An antibody Fv against the bacterial phosphocarrier protein HPr

The starting design was an antibody Fv modelled against a bacterial HPr, a component of the phosphotransferase system. Nothing was measured in a laboratory: both the structures and the outcomes were computed predictions.

Target sequence: MTTEKILLASVNDVKDFVSAVTTANCDIDIAADRYVIDAKSIMGIFSLDLSKPLELRINSSDANEVDAVRQKISKFIIKD

Starting design: VH: QVQLVESGPGRVKPSQTLSLTCTVSGDSSSSRRDAWNWIRQPAGKELEWIGRIFDRTGPVYNPSLKSRVTISVDRSKNEFSLTLNSVTAADTAVYFCGRWNDWKLSDYWGQGTLVTVSS VL: AIQMTQSPSTLSASVGDRVTITCRASQDISLLLAWYQQKPGKAPKLLIYDASTLQSGVPTRFSGSGSGTEFTLTISSLQPDDFASYYCQQIGRYTTFGRGTKVEIK

The predicted pose of the binder on its target:
Amino acid sequence: MTTEKILLASVNDVKDFVSAVTTANCDIDIAADRYVIDAKSIMGIFSLDLSKPLELRINSSDANEVDAVRQKISKFIIKD
Amino acid sequence: QVQLVESGPGRVKPSQTLSLTCTVSGDSSSSRRDAWNWIRQPAGKELEWIGRIFDRTGPVYNPSLKSRVTISVDRSKNEFSLTLNSVTAADTAVYFCGRWNDWKLSDYWGQGTLVTVSS
Amino acid sequence: AIQMTQSPSTLSASVGDRVTITCRASQDISLLLAWYQQKPGKAPKLLIYDASTLQSGVPTRFSGSGSGTEFTLTISSLQPDDFASYYCQQIGRYTTFGRGTKVEIK
């Protein structure tokens, strides 16, 4: 399992993010506070507090698959 | 094949609590990506979204109603409910429940139930 | 909250007419807009989601366009079954409907 810290600051960010992760074959989750939701679910994402950074969890052991997802969502990834 | 049926009293007195239940039946199992909604429509007026409950995140409410509304789910009975406190005549409307699928944004609505607030 | 300004409020048309209904959002909602048809005494019926994607079973004379803040529902050739009220809906954390457009027989 690979984790990234992301920020989804606008409606366009959410739409673009979901479009990108939906193309992945692996399970991808978002953790926020006490909730873990399917990253491919736009209603799940809108049910989270988006003012804060979120933890993205890419559930794949295939390094090429992880890298492909990371590349597609790279503009949402943030550093500490 | 999925059917949603609203049930509850058709008349509620002012200042009391409106309570409705949506019963879900049919051959479709619920999905992690379904949102369960309450919507209302006063006669001849616009649709107003009341709130939704989504798996694993709890309910989200229309801010204009948040202080008076509670939505909950009983997964063992495949039901979800609406409670609206301190009703007035302005709360008279047809109340719909709905299941909105993430990938198609809306899929099923109940037929609606009229609730009249009067003494 | 995002407000939806829908116009016109009422539209008179004849069978065969091209009908255009617009919705404007108070802020950018990307493509997260749906269109519904509602007949008296009935629940709304989904026509279009994601601004332009036609729901299964909806006739192809219905089409949607737009993104961001400006959206349009078009009926290319109005049929008798199309005399109804139409609503746009924005999708987000909070959901807002337009006030509706009643399409009446001329």

Binder residues are marked HC (heavy chain) or LC (light chain), and unmarked residues belong to the target. Numbering runs sequentially along each chain and follows no antibody scheme.

The Fv sat over the target's K40 to L48 stretch and a neighbouring helix. HC D102 hydrogen bonded to S41 and the backbone of I42 and M43, while HC F54 lay across S41, M43 and G44. HC R52 hydrogen bonded to S47, which HC T57 and HC V60 also touched. HC R32 rested against D38, and HC R33 formed a salt bridge with it. LC L32 nestled among V11, K15, I42 and F46, and LC I91 met M43. LC D28 and LC S30 hydrogen bonded to N12, LC D50 paired with K15, and LC R93 bonded to the backbone of F46 and L48.

Each step edited the best design so far, called the template, and was compared with it.

1. HC R33->N, HC V60->H and LC D28->T together came out far behind in the prediction. The original residues had supplied the salt bridge to D38, a contact with S47 and a hydrogen bond to N12. The variant could not be placed reliably on the target, so no single lost interaction could be blamed.

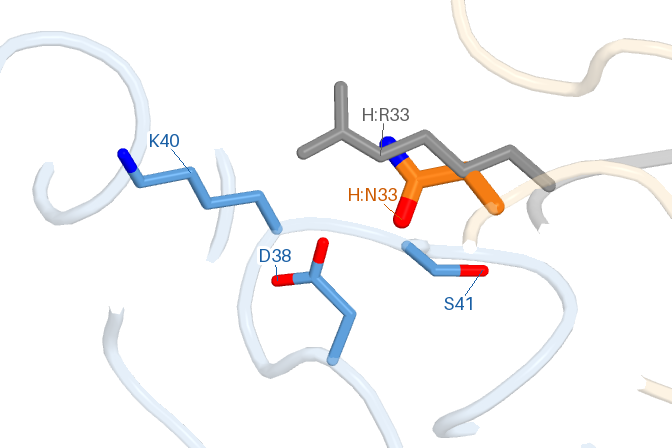
HC R33->N near D38, K40 and S41, with the old side chain gray, the new one orange and target residues blue, as in all close-ups. These views use one predicted model apiece and draw its polar contacts as dashes; some don't hold up in repeat predictions, and the text doesn't count them.

2. HC F54->Y with LC R93->P was predicted to be tolerated, without a gain, so the template stayed. The tyrosine kept G44 but exchanged S41 and M43 for I37, and HC D102 lost its bond to the M43 backbone. Proline still touched F46, though it could not donate arginine's hydrogen bonds. Those bonds seemed dispensable here, unless the tyrosine compensated.

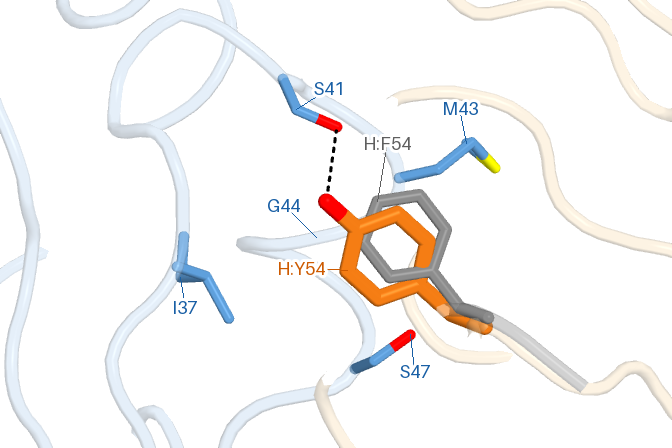
HC F54->Y with target I37, S41, M43, G44 and S47.

3. HC D102->E and LC G92->N gave a poorer predicted binder. Glutamate still lay against I42 and M43 but made none of aspartate's hydrogen bonds. The asparagine gained contact with F46, while LC R93 lost its bond to that residue's backbone and LC L32 left K15. Aspartate often caps the exposed backbone amides at the start of a helix, and an extra methylene plausibly spoiled that geometry, though neither edit was tested alone.

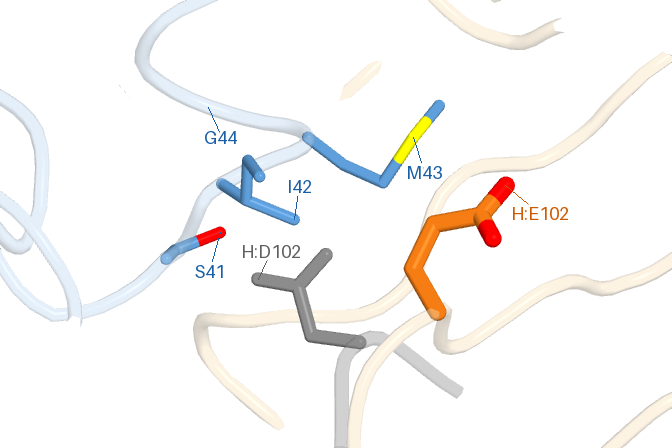
HC D102->E beside target S41, I42, M43 and G44.

4. For HC F54->S, HC R56->L and LC D50->Y, the predicted effect was strongly negative. The edits removed the ring covering M43 and G44, an arginine that grazed Y35, and the acid paired with K15. No dependable model of the complex emerged to show which loss mattered.

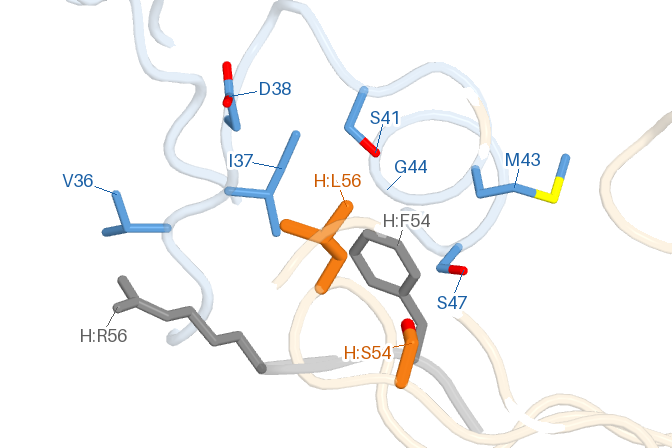
HC F54->S and HC R56->L, laid onto the template's pose, near target V36, I37, D38, M43 and G44.

5. With HC R33->I, LC D28->Y and LC L32->I, the Fv was predicted to bind far more weakly. Its position on the target was uncertain, leaving the new contacts unknown. Isoleucine could not replace the salt bridge to D38, and its branching may have fitted poorly among V11, I42 and F46. The tyrosine also replaced a much smaller partner of N12.

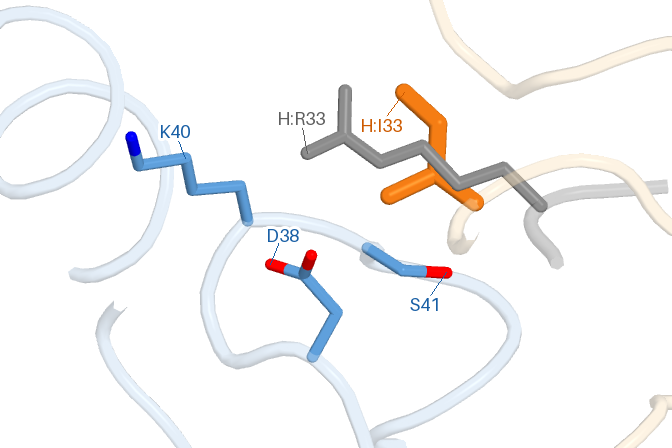
HC R33->I with target D38, K40 and S41.

6. HC R33->N, HC R56->K and LC L32->M came out about level in the prediction and were not kept. The asparagine touched only S41, giving up the D38 salt bridge, and the lysine merely brushed Y35 and I37. Methionine retained V11, K15 and I42 but lost F46. Meanwhile HC F54 reached S47 and HC W103 reached K15. Since HC R33->N was accommodated here, the result of step 1 probably involved the other edits made there.

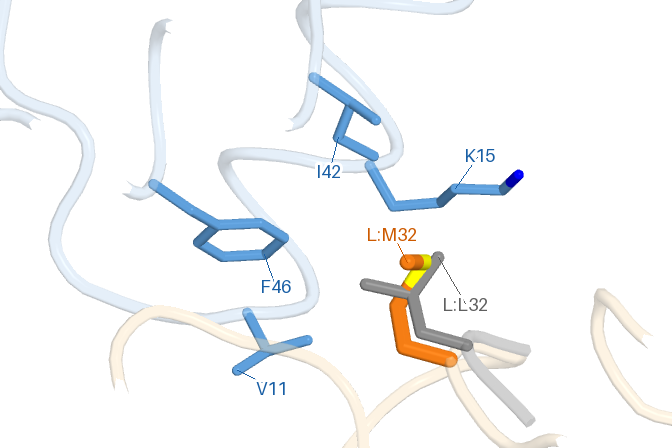
LC L32->M among target V11, K15, I42 and F46.

7. HC W103->D with LC L31->I was predicted to be advantageous, and this design became the template. The tryptophan had only skimmed K40, and the aspartate made no lasting target contact. The isoleucine, unlike the leucine before it, lay against K15, whose long aliphatic stem can accept a nonpolar neighbour. HC F54 gained S47, while LC D50 lost its salt bridge to K15. The new packing may have outweighed that loss, but the credit could not be divided between the edits.

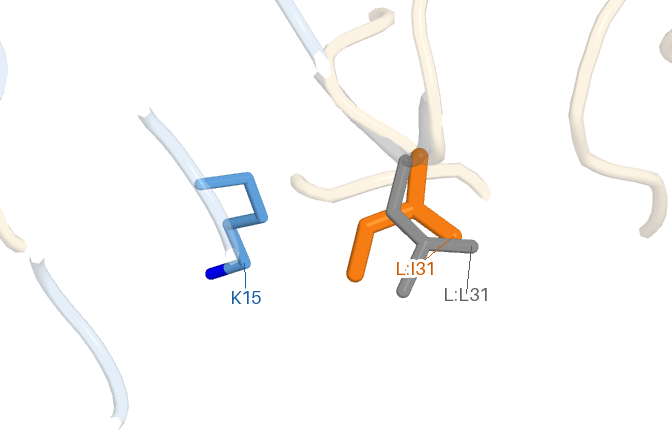
LC L31->I beside target K15.

8. LC R93->W alone was predicted to be severely damaging. In this template the arginine hydrogen bonded to the backbone of F46, S47 and L48, whereas tryptophan kept only the F46 bond. LC S30 also lost N12, although LC I91 gained M43. Because proline had been tolerated in step 2, lost bonds were probably only part of the cause, and the bulky ring may have shifted the light chain.

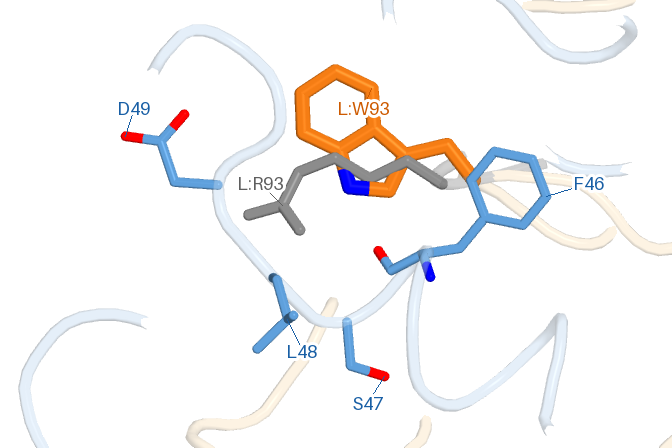
LC R93->W near target F46, S47, L48 and D49.

9. HC R56->G, HC G58->P and LC L32->F made a better predicted binder, and all three entered the template. Phenylalanine kept leucine's partners and added V14, suggesting that it filled this largely hydrophobic patch more completely. Proline turned a glancing contact with Y35 into packing, as it often does with aromatic rings, while the new glycine stayed marginal. Among other shifts, HC F54 traded S47 for I37 and HC R33 bonded to the K40 backbone. No edit's contribution was isolated.

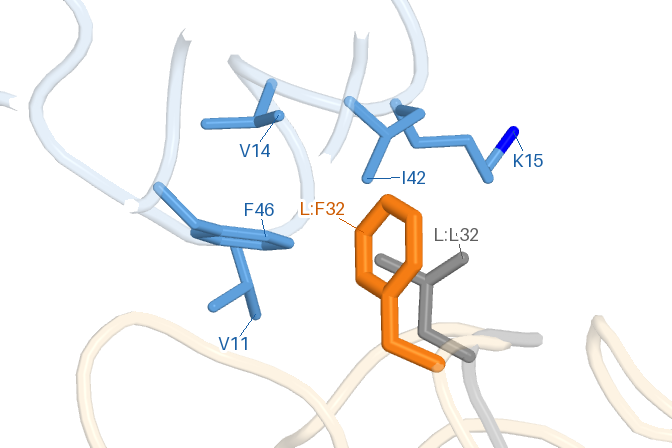
LC L32->F among target V11, V14, K15, I42 and F46.

10. HC F54->Y, HC T57->F and HC D102->H fell far behind in the prediction. The tyrosine kept the existing contacts, and the new phenylalanine spread over Y35, I37, S47 and L48. Histidine, however, scarcely reached M43 and made none of aspartate's hydrogen bonds, and HC R33 lost its bond to K40. As in step 3, loss of the helix cap was a likely cause, though the added bulk at HC 57 could have contributed.

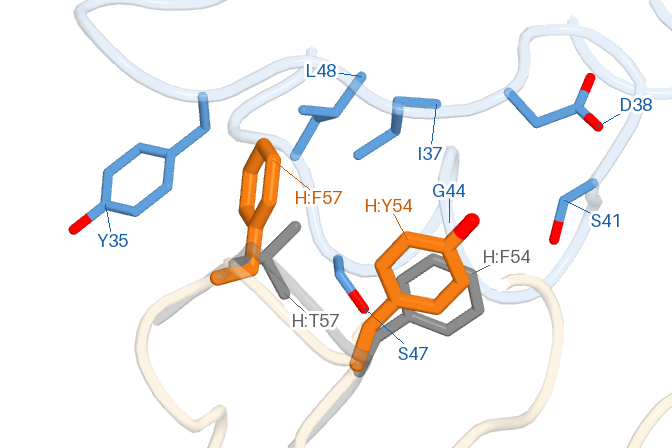
HC F54->Y and HC T57->F near target Y35, I37, G44, S47 and L48.

11. LC I31->P with LC R93->Y yielded a much poorer predicted binder. Proline maintained contact with K15, but tyrosine only grazed F46, S47 and L48, where arginine had bonded to the backbone. Both LC D28 and LC S30 lost their hydrogen bonds to N12. The resemblance to step 8 suggested that an aromatic ring at LC 93 unsettled the light chain, although the proline might also have bent its own loop.

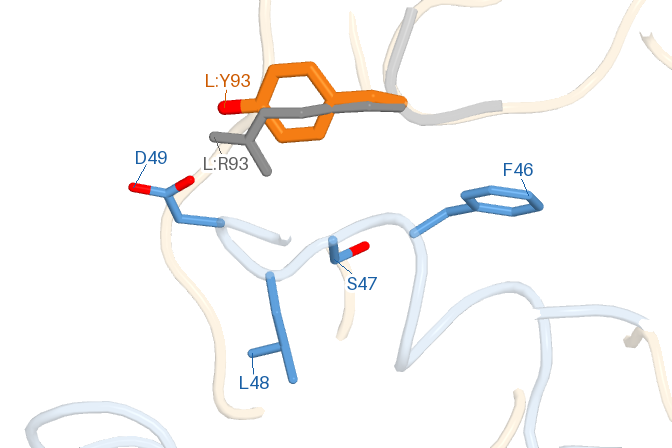
LC R93->Y near target F46, S47, L48 and D49.

12. HC G56->W, LC D28->H and LC F32->D had a large negative predicted effect. The variant found no trustworthy placement, so any explanation was tentative. A charged aspartate would be poorly suited to the surface of V11, V14, I42 and F46 that the ring had covered. Changing a partner of N12 and adding a large ring near Y35 may have hurt too.

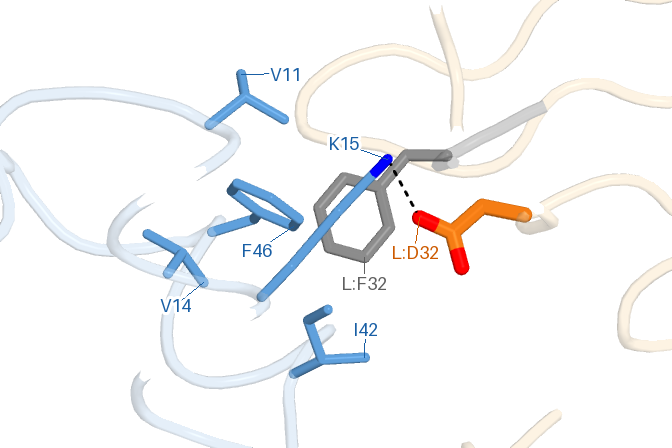
LC F32->D with target V11, V14, K15, I42 and F46.

13. With HC F54->L alone, the Fv was predicted to bind more tightly and became the template. Leucine kept M43 and G44 and let go of I37. HC D102 gained contact with I42, and LC I91 with M43, while HC R33 lost its bond to the K40 backbone and sat near that lysine's like charge. These mixed changes did not fully explain the gain, but a smaller hydrophobic side chain may have let its neighbours settle closer.

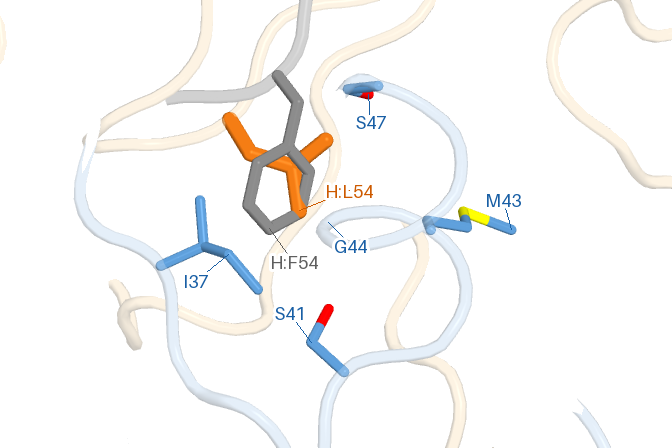
HC F54->L with target I37, S41, M43, G44 and S47.

14. HC D102->L and LC I29->W were predicted to be highly damaging. Leucine touched I42 and M43, but its side chain could not hydrogen bond. Tryptophan made fuller contact with V11, while LC F32 lost V11 and F46 and LC D28 lost its bond to N12. Both an uncapped helix and crowding in the light chain were plausible causes.

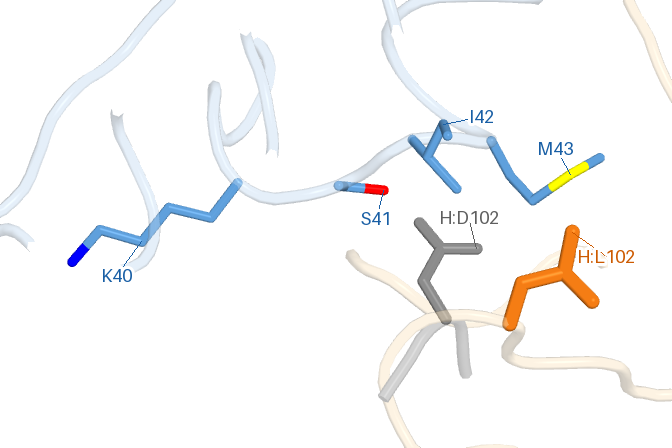
HC D102->L beside target K40, S41, I42 and M43.

15. For HC G56->R, the predicted effect was about neutral, and the template kept glycine. By now that glycine formed a hydrogen bond from its own backbone to that of V36, whereas the restored arginine only brushed Y35, V36 and I37. This bond apparently contributed little overall.

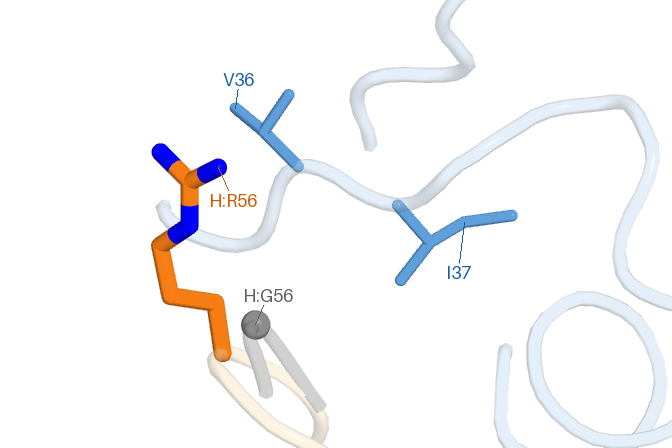
HC G56->R near target V36 and I37.

16. LC S30->L came out behind in the prediction. Serine had touched V11 and hydrogen bonded to N12. Leucine lay against V11, N12 and K15 but could not make that bond, and LC D28 lost its own bond to N12. The target's amide seemed better served by polar partners than by extra nonpolar contact.

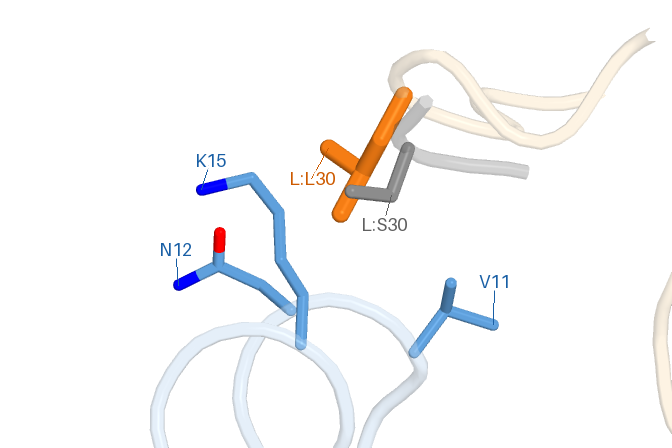
LC S30->L with target V11, N12 and K15.

17. HC R52->T left the Fv predicted to bind much more weakly. Arginine had hydrogen bonded to S47, and with threonine no reliable arrangement of the complex was found. As a lone edit, this pointed directly to HC R52, probably because threonine was too short to reach S47 or to fill the space.

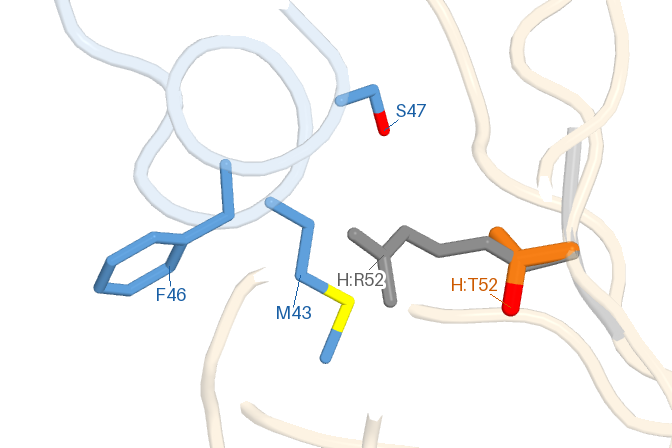
HC R52->T, laid onto the template's pose, near target M43, F46 and S47.

The best design overall was the template from step 13, which came out far ahead of the start in the prediction and had a confidently modelled interface. It carried HC F54->L, HC R56->G, HC G58->P, HC W103->D, LC L31->I and LC L32->F.

Final design: VH: QVQLVESGPGRVKPSQTLSLTCTVSGDSSSSRRDAWNWIRQPAGKELEWIGRILDGTPPVYNPSLKSRVTISVDRSKNEFSLTLNSVTAADTAVYFCGRWNDDKLSDYWGQGTLVTVSS VL: AIQMTQSPSTLSASVGDRVTITCRASQDISIFLAWYQQKPGKAPKLLIYDASTLQSGVPTRFSGSGSGTEFTLTISSLQPDDFASYYCQQIGRYTTFGRGTKVEIK

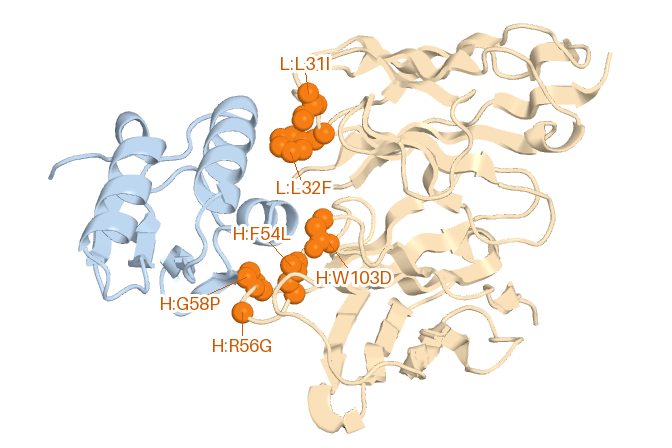
The final complex, with the target pale blue, the binder pale orange and side chains that differ from the start as orange spheres.

Against this target, the predictions favored well-placed polar anchors: a short acid at HC 102 for S41 and the backbone of I42 and M43, arginine at HC 52 for S47, and arginine at LC 93 for the backbone from F46 to L48. They also favored small polar partners for N12 at LC 30 and, less certainly, LC 28. Hydrophobic size mattered by site. Leucine was preferred to phenylalanine at HC 54, over M43 and G44, while phenylalanine at LC 32, isoleucine at LC 31 and proline at HC 58 belonged to favorable combinations. HC 56 was forgiving of glycine or arginine, and the salt bridges to D38 and K15 appeared negotiable.

The predictions argued against shortening HC R52, putting aromatic rings at LC 93, or trading the N12 hydrogen bonds for nonpolar bulk. On the evidence of combined edits, they also disfavored replacing HC D102, even with glutamate, or placing an acid at LC 32.